Substitutions in a minibinder against a Providencia DUF7446 family protein

The target was a DUF7446 family protein from Providencia.

Target sequence: MVGVKKDITGDALRAVAEHLFNQPRVLSFVLNSGRILSVKVCVTDSEAPDNSVENAAHDLLHAMQRMVNQFYAAGIESKEESLNPMEEALYQAEQAIAKATGTKG

Starting binder sequence: GEEEEEEEFLKEFEKRMERAEEEFEEISKSGGGKFSRFRSLVPGAENFLEMFAQSAAANPNNPVVKSMRETAVELAEKLFKVMEAIAEEEEQ

Structure prediction before any mutation:
């Protein structure tokens, strides 16, 4: 554990790393600095998908929608500049999705 | 033991994240036209993952945190794919 830094950051990294060791997936972990720690567990060189930035962005959009929907199911409400980080993150996700889909928000 | 391996793993991942963040900022500043309308998705996903990491650290037994771990992993995977796609396009 990093006892000098906030335990919150170290504990979050540990929780995600432990989950990743049990599931072969790409996992991103956000550090307090705003940096993202990504762990890729991939058993194949996936052939470059027919990827354009557009195709990858559509997949990201769908993943964000799923996370947003899970927040709604948990009863989390969207609120701009909320002191509740879940409400604030949900609001920002809704804005990002609206911009990506061309829906005004 | 396992704790030592996890600490080394996290330290190595932190170093790799610093490098990836620098590369992403360079790509974002160069502004690929194909990505412009989806540009908001990257910071949105980063914010979600940051919130998730903070919530997991503060309340690891929170039912919302537990239920969302798989979705957070999927979100991170898709974010990484976008960053890879952007980087590949910039290498042209």
């Amino acid at each position: 554990m990093v006892g000098v830094k906030k335990d919150i950051t170290g504990d979050a990294l540990r929780a995600v790393a432990e989950h990743l060791f049990n599931q072969p997936r790409v996992l991103s972990f956000v550090l307090n600095s705003g940096r993202i720690l990504s762990v890729k567990v991939c058993v194949t060189d996936s052939e470059a998908p027919d990827n354009s930035v557009e195709n990858a962005a559509h997949d990201l959009l769908h993943a964000m929608q799923r996370m947003v929907n899970q927040f709604y199911a948990a009863g989390i409400e969207s609120k701009e500049e909320s002191l509740n980080p879940m409400e604030e993150a949900l609001y920002q996700a809704e804005q990002a999705i609206a911009k990506a889909t061309g829906t005004k928000g | 033991g396992e704790e030592e391996e996890e600490e080394e793993f996290l330290k190595e991942f932190e170093k790799r994240m610093e490098r990836a963040e620098e590369e992403f900022e360079e790509i974002s500043k160069s502004g690929g036209g194909k990505f412009s309308r989806f540009r908001s998705l990257v910071p949105g996903a980063e914010n979600f993952l940051e919130m998730f990491a903070q919530s997991a650290a503060a309340n690891p037994n929170n039912p919302v945190v537990k239920s969302m771990r798989e979705t957070a992993v999927e979100l991170a995977e898709k974010l990484f794919k976008v960053m890879e796609a952007i980087a590949e396009e910039e290498e042209q």

All structures and outcomes below were computed by a prediction model rather than measured, and real binding may differ.

The first design changed binder Ser40 to Leu, and predicted affinity decreased. From the binder's second helix, the serine had rested against target Ala96 and Lys99 and formed a hydrogen bond to the backbone of Ala96. A leucine side chain cannot make that bond and needs more room, either of which may have mattered. The variant could not be placed reliably on the target, and the starting binder remained the running best.

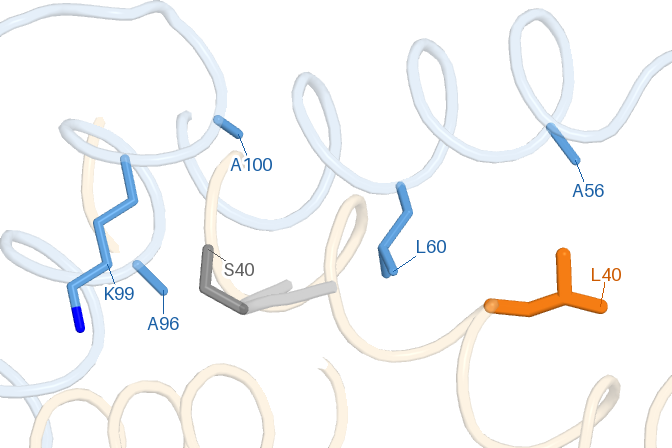
Binder Ser40 to Leu, overlaid on the earlier pose near target Ala96 and Lys99, with the old side chain gray, the new one orange and target residues blue. In every panel, a dashed line is a polar contact in that particular model; a bond that most other predictions lack is treated as absent in the text.

Changing binder Phe13 to Tyr and Phe35 to Leu left predicted affinity about the same. Position 13, in the first helix, had no consistent target contact with either ring. In a loop, Phe35 had touched target Val53, which the smaller leucine no longer held. The binder shifted and its Leu75 reached target Met67, perhaps offsetting the loss. Neither substitution was kept.

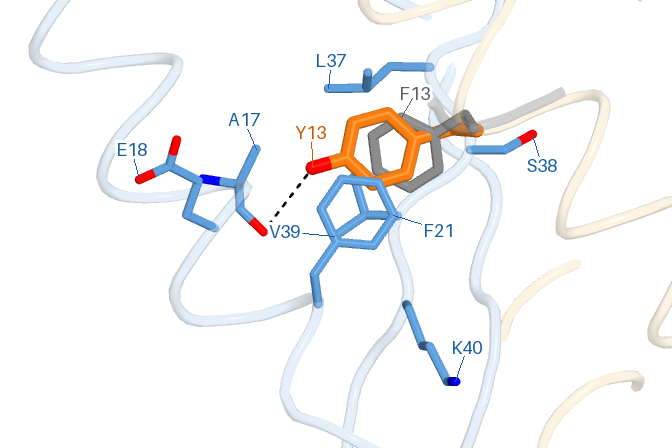
Binder Phe13 to Tyr, with the old binder overlaid on the new pose and target Phe21, Leu37 and Val39 shown.

The next design combined binder Met51 to Ile, Gln54 to Met, Leu75 to Val and Leu79 to Ala, and the predicted effect was positive. In the second helix, Ile51 kept contact with target Pro85, Met86 and Ala89 but gave up Phe71, while position 54 made no lasting contact before or after. In the third helix, Val75 added target Met67 to Ala63 and Met64, and Ala79 still met target Leu60.

The binder also moved, bringing its Glu74 against target Ala63 and losing the hydrogen bond from its Ser40. Smaller nonpolar side chains may have let the helices fit together better, although no single substitution could be credited. All four entered the running best.

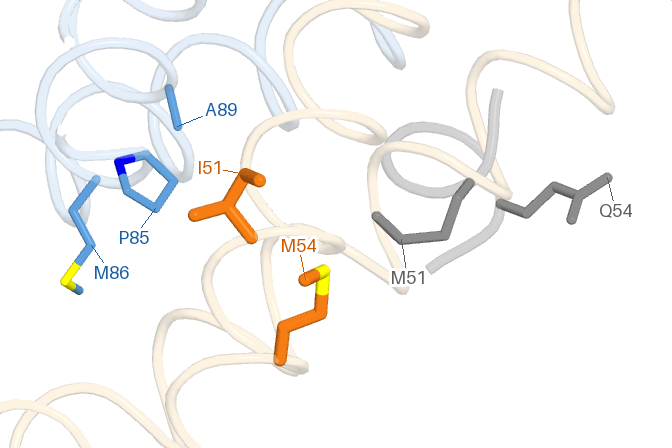
Binder Met51 to Ile and Gln54 to Met near target Pro85, Met86 and Ala89, with the old binder overlaid on the new pose.

With binder Phe38 to Asp and Glu89 to Ala, predicted affinity decreased. Phe38, in the second helix, had covered target Val53, Glu54 and Ala57, whereas Glu89, late in the third, had only grazed Val53. No dependable complex emerged. Replacing a broad nonpolar ring with a negative charge beside target Glu54 was a plausible cause, but the substitutions were not separated, and both were dropped.

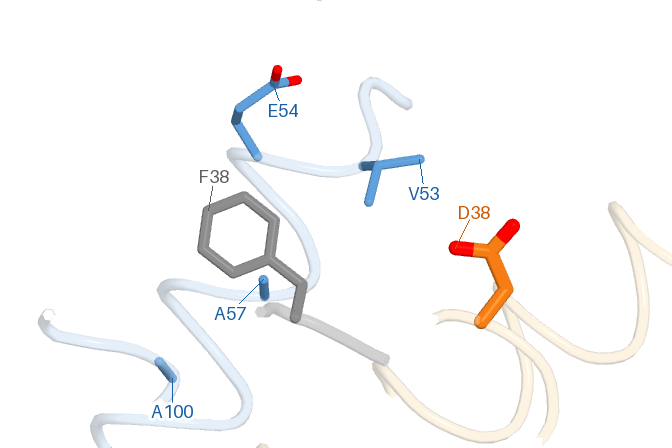
Binder Phe38 to Asp, overlaid on the earlier pose near target Val53, Glu54 and Ala57.

Binder Glu5 to Ile and Glu74 to Ile together had a negative predicted effect. Glu5, in the first helix, had scarcely reached target Lys6. Glu74, in the third, had lain against target Ala63 and formed a salt bridge with Arg66, a pairing that uncharged isoleucine cannot supply. That loss may have explained why the variant's placement became uncertain. The running best was unchanged.

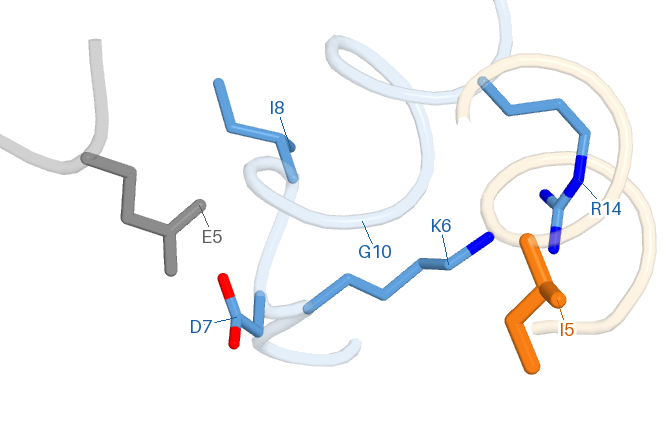
Binder Glu5 to Ile, overlaid on the earlier pose near target Lys6, Asp7 and Ile8.

A design carrying binder Phe24 to Ile, Phe48 to Ala, Ala72 to Asn and Lys81 to Asn showed a large decrease in predicted affinity. Phe48, in the second helix, had filled a hydrophobic patch formed by target Met67, Val68, Phe71, Ala89 and Ala93, and binder Ala72 had also met Met67. Binder Phe24 had no regular contact, and Lys81 only brushed target Ala56. Emptying the patch while putting a polar amide beside it could account for the lack of a convincing complex. The set was discarded.

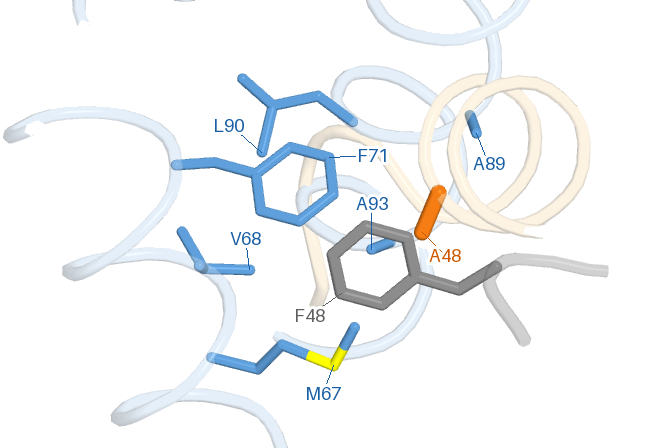
Binder Phe48 to Ala, overlaid on the earlier pose among target Met67, Val68, Phe71 and Ala93.

For binder Ala20 to Ser with Glu74 to Leu, the predicted effect was negative. Ala20, in the first helix, had no steady role at the interface, although serine there could have affected the binder's own fold. Leucine at position 74 removed the charge that had paired with target Arg66. The binding arrangement was poorly defined, and neither change was retained.

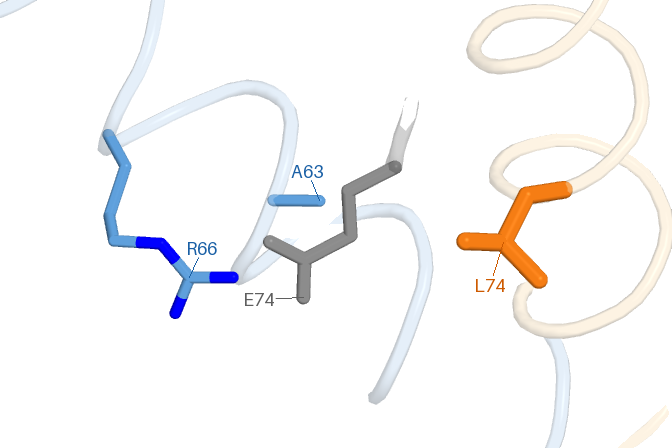
Binder Glu74 to Leu, overlaid on the earlier pose near target Ala63 and Arg66.

Binder Glu74 to Ile was then tried alone, and predicted affinity decreased sharply. The glutamate had engaged target Ala63 and Arg66, and without it no reliable placement was found. Isoleucine could in principle touch the alanine but could not balance the arginine's charge, so the salt bridge appeared to be the important feature. The contacts did not explain why the decrease had been milder alongside Glu5 to Ile. The running best kept its glutamate.

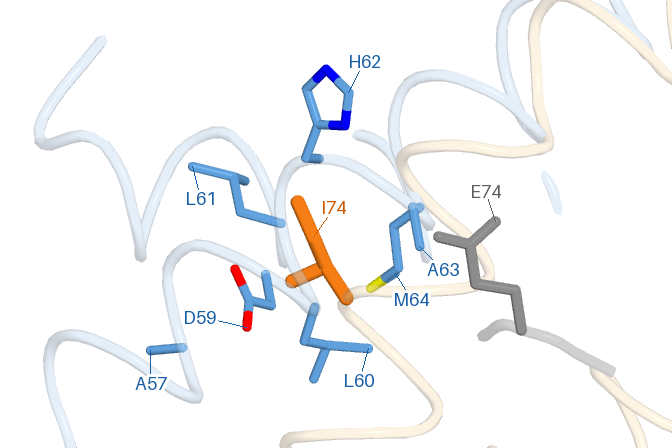
Binder Glu74 to Ile, overlaid on the earlier pose with target Asp59, His62 and Ala63 shown.

Changing binder Phe48 to Leu, also alone, increased predicted affinity. Leucine kept the ring's contacts with target Met67, Val68, Phe71 and Ala93, and exchanged Ala89 for Met64. As the binder resettled, its Arg37 reached target Lys99, its Asn47 met target Ala89, and its Ile51 traded target Pro85 for Phe71, while its Ala72 eased away from target Met67. The patch seemed to suit a substantial hydrophobic side chain that was more compact than an aromatic ring. Leu48 was carried forward.

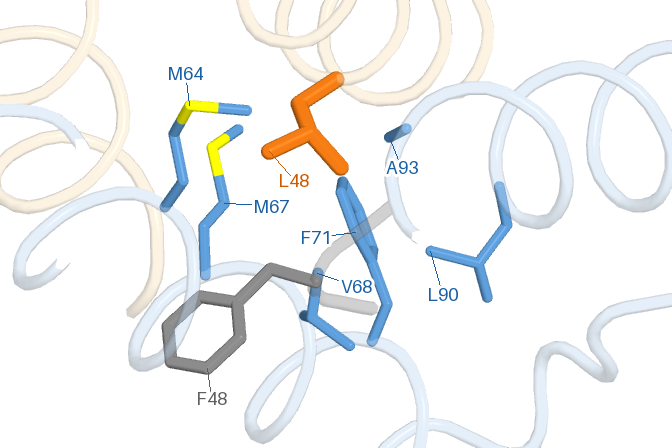
Binder Phe48 to Leu among target Met64, Met67, Val68 and Phe71, with the old binder overlaid on the new pose.

Binder Ala56 to Met, Met68 to Phe, Ala72 to Asp and Ala79 to Lys had a strongly negative predicted effect. Ala56 had no persistent target contact. Along the third helix, Met68 had rested on target Gln70 and Phe71, Ala72 had skimmed target Met67, and Ala79 had faced target Leu60. Burying charges against nonpolar side chains is costly, which made the aspartate and lysine likely culprits. With no trustworthy complex and four changes at once, this remained an inference. None was kept.

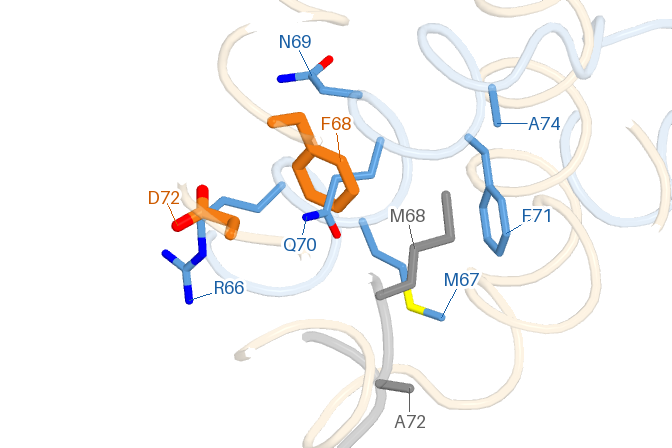
Binder Met68 to Phe and Ala72 to Asp, overlaid on the earlier pose near target Met67, Gln70 and Phe71.

When binder Ser55 to Tyr was paired with Glu74 to Asp, predicted affinity increased greatly. Ser55, in the second helix, had only grazed target Met86, whereas the larger tyrosine lay against target Ala74 and Ile76. Binder Asp74 gave up target Ala63 but preserved the salt bridge with Arg66.

In the shifted complex, the backbone of binder Ser67 gained a hydrogen bond to target Gln70, while binder Val64 left target Ala74 and binder Met68 left Gln70. Covering more nonpolar surface while keeping the charge pair probably helped, although the share of each substitution was unknown. Both joined the running best.

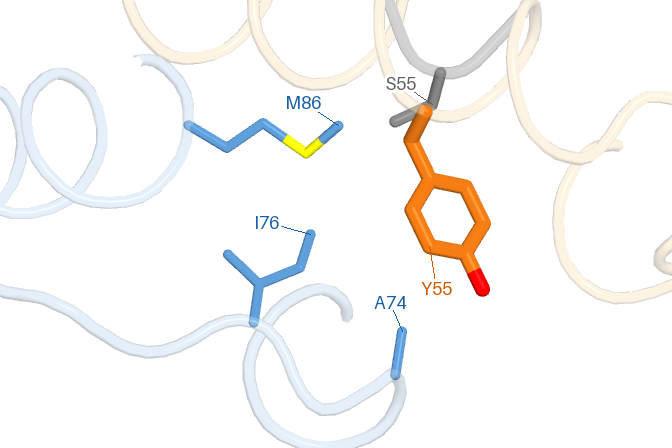
Binder Ser55 to Tyr near target Ala74, Ile76 and Met86.

The combination of binder Leu48 to Arg, Phe52 to Thr, Ala72 to His and Glu89 to Ile brought a large decrease in predicted affinity. In the running best, Leu48, Phe52 and Ala72 converged on target Met67, and Glu89 lay against target Val53. Arginine would have pushed a charge into the hydrophobic patch, with two more polar side chains nearby. That may have been why no credible complex was modelled. All four changes were set aside.

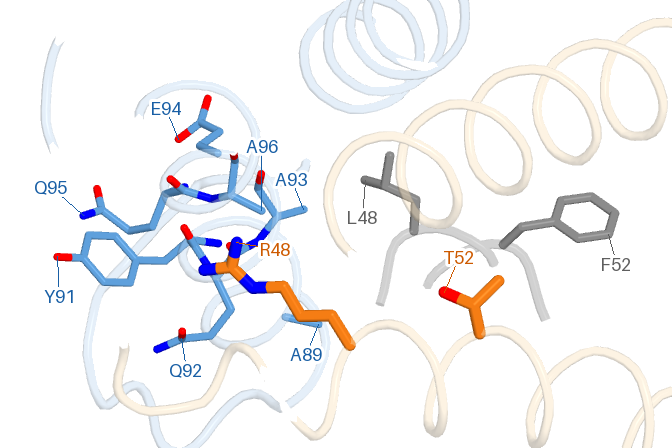
Binder Leu48 to Arg and Phe52 to Thr, overlaid on the earlier pose with target Ala89, Gln92 and Ala93 shown.

Binder Phe52 to Tyr had an essentially neutral predicted effect. The phenylalanine, in the second helix, had pressed against target Met67, and after a shift of the binder the tyrosine made only light contact with target Met67 and Phe71. The added hydroxyl appeared to be tolerated without finding a hydrogen-bond partner on the target. Phe52 stayed.

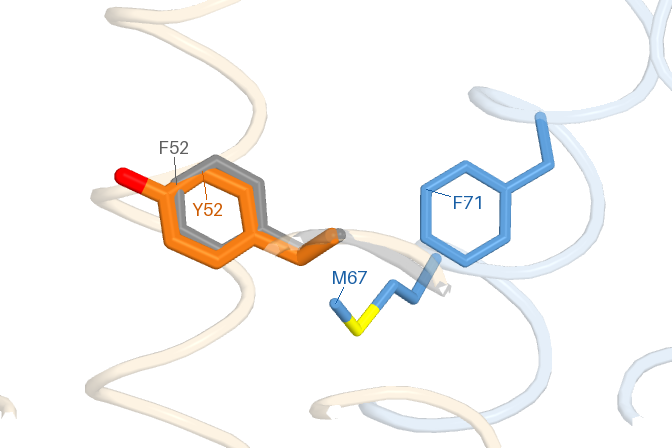
Binder Phe52 to Tyr near target Met67 and Phe71, with the old binder overlaid on the new pose.

With binder Asn47 to Phe and Val75 to Trp, predicted affinity decreased steeply. Asn47 had touched target Ala89, and Val75 had nestled among target Ala63, Met64 and Met67. Both replacements were much larger, and tryptophan in particular may have wedged the helices apart. The variant's position was too uncertain to confirm this, and the running best stood.

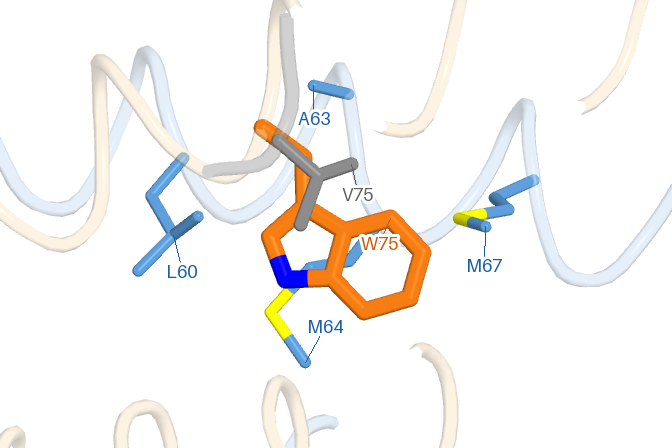
Binder Val75 to Trp, overlaid on the earlier pose near target Leu60, Ala63, Met64 and Met67.

Another design joined binder Leu49 to Val, Ala72 to His, Val75 to Ile and Ala79 to Gly, and the predicted effect was strongly negative. Position 49 lost a marginal contact with target Met67, His72 still touched that methionine, and Ile75 added target Leu60, which Gly79 now hardly reached. Binder Met68 gained target Met67 and Gln70, but Gln70 lost its hydrogen bond to binder Ser67 and its packing with binder Thr71.

These mixed changes did not readily explain so large a decrease. Added bulk may have displaced the third helix, and glycine, which tends to destabilize helices, may have weakened it. Nothing was carried forward.

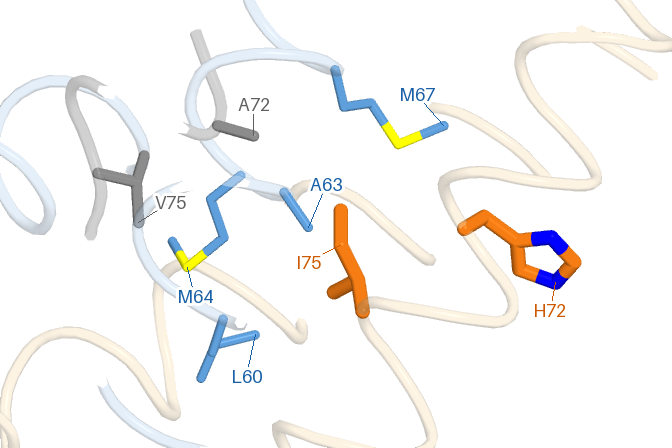
Binder Val75 to Ile and Ala72 to His near target Leu60, Ala63 and Met67, with the old binder overlaid on the new pose.

After binder Val75 to Ser and Glu89 to Val, predicted affinity was roughly unchanged. Serine exchanged the valine's nonpolar contacts with target Ala63, Met64 and Met67 for a hydrogen bond to the backbone of Ala63. Val89 only brushed target Ser52 and Val53, where glutamate had rested on Val53. Target Gln70 gained a hydrogen bond from binder Ser67 and contact with binder Met68, so gains and losses may have cancelled. The pair was not adopted.

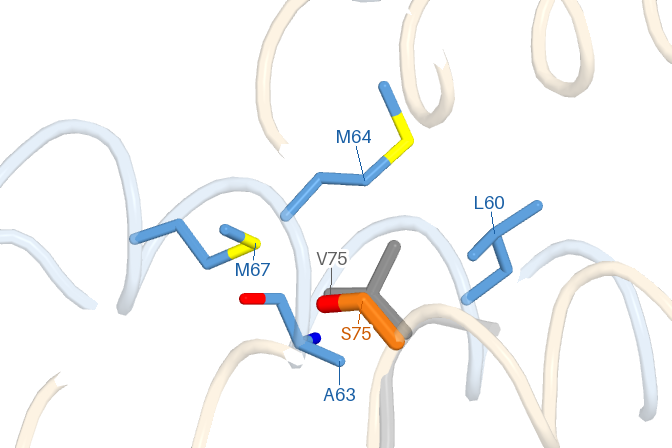
Binder Val75 to Ser near target Leu60, Ala63, Met64 and Met67.

The best design overall carried Phe48 to Leu, Met51 to Ile, Gln54 to Met, Ser55 to Tyr, Glu74 to Asp, Leu75 to Val and Leu79 to Ala. Its predicted affinity was far higher than that of the starting binder, and its interface was modelled with confidence.

Final binder sequence: GEEEEEEEFLKEFEKRMERAEEEFEEISKSGGGKFSRFRSLVPGAENLLEIFAMYAAANPNNPVVKSMRETAVDVAEKAFKVMEAIAEEEEQ

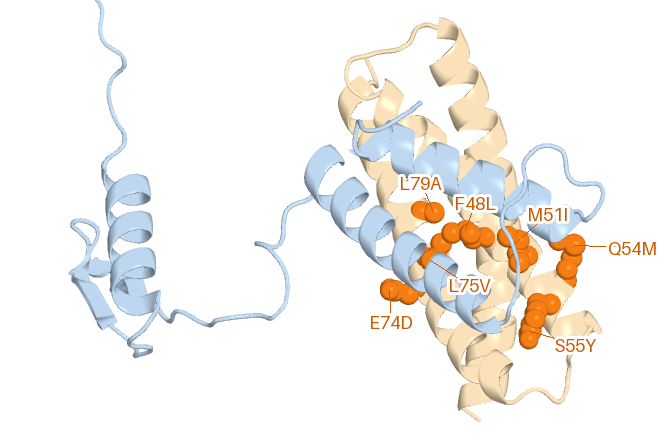
The whole final complex, with the target pale blue, the binder pale orange and side chains that differ from the start as orange spheres.

Against this target, the predictions favored a largely hydrophobic face built from the binder's second and third helices. At its center, binder position 48 did better with leucine than with phenylalanine against target Met64, Met67, Val68, Phe71 and Ala93. Binder Ile51, Phe52, Met54 and Tyr55 extended the face toward target Ile76, Pro85 and Met86, while binder Phe38 and Leu41 covered the region around target Ala57. Beside this face, the predictions favored an acid at binder position 74, either glutamate or aspartate, to pair with target Arg66. Small side chains appeared to suit the third helix where it approached target Leu60, Ala63 and Met67: alanine at binder positions 72 and 79, and valine at 75, where serine was also tolerated.

The clearest change to avoid was a nonpolar residue in place of the acid at binder position 74. With less certainty, because these substitutions came in combinations, the predictions also disfavored alanine or arginine at 48, charges at 38 or 79, larger polar residues at 72, tryptophan at 75 and glycine at 79. Leucine at 40 was unfavorable on its own in the starting binder.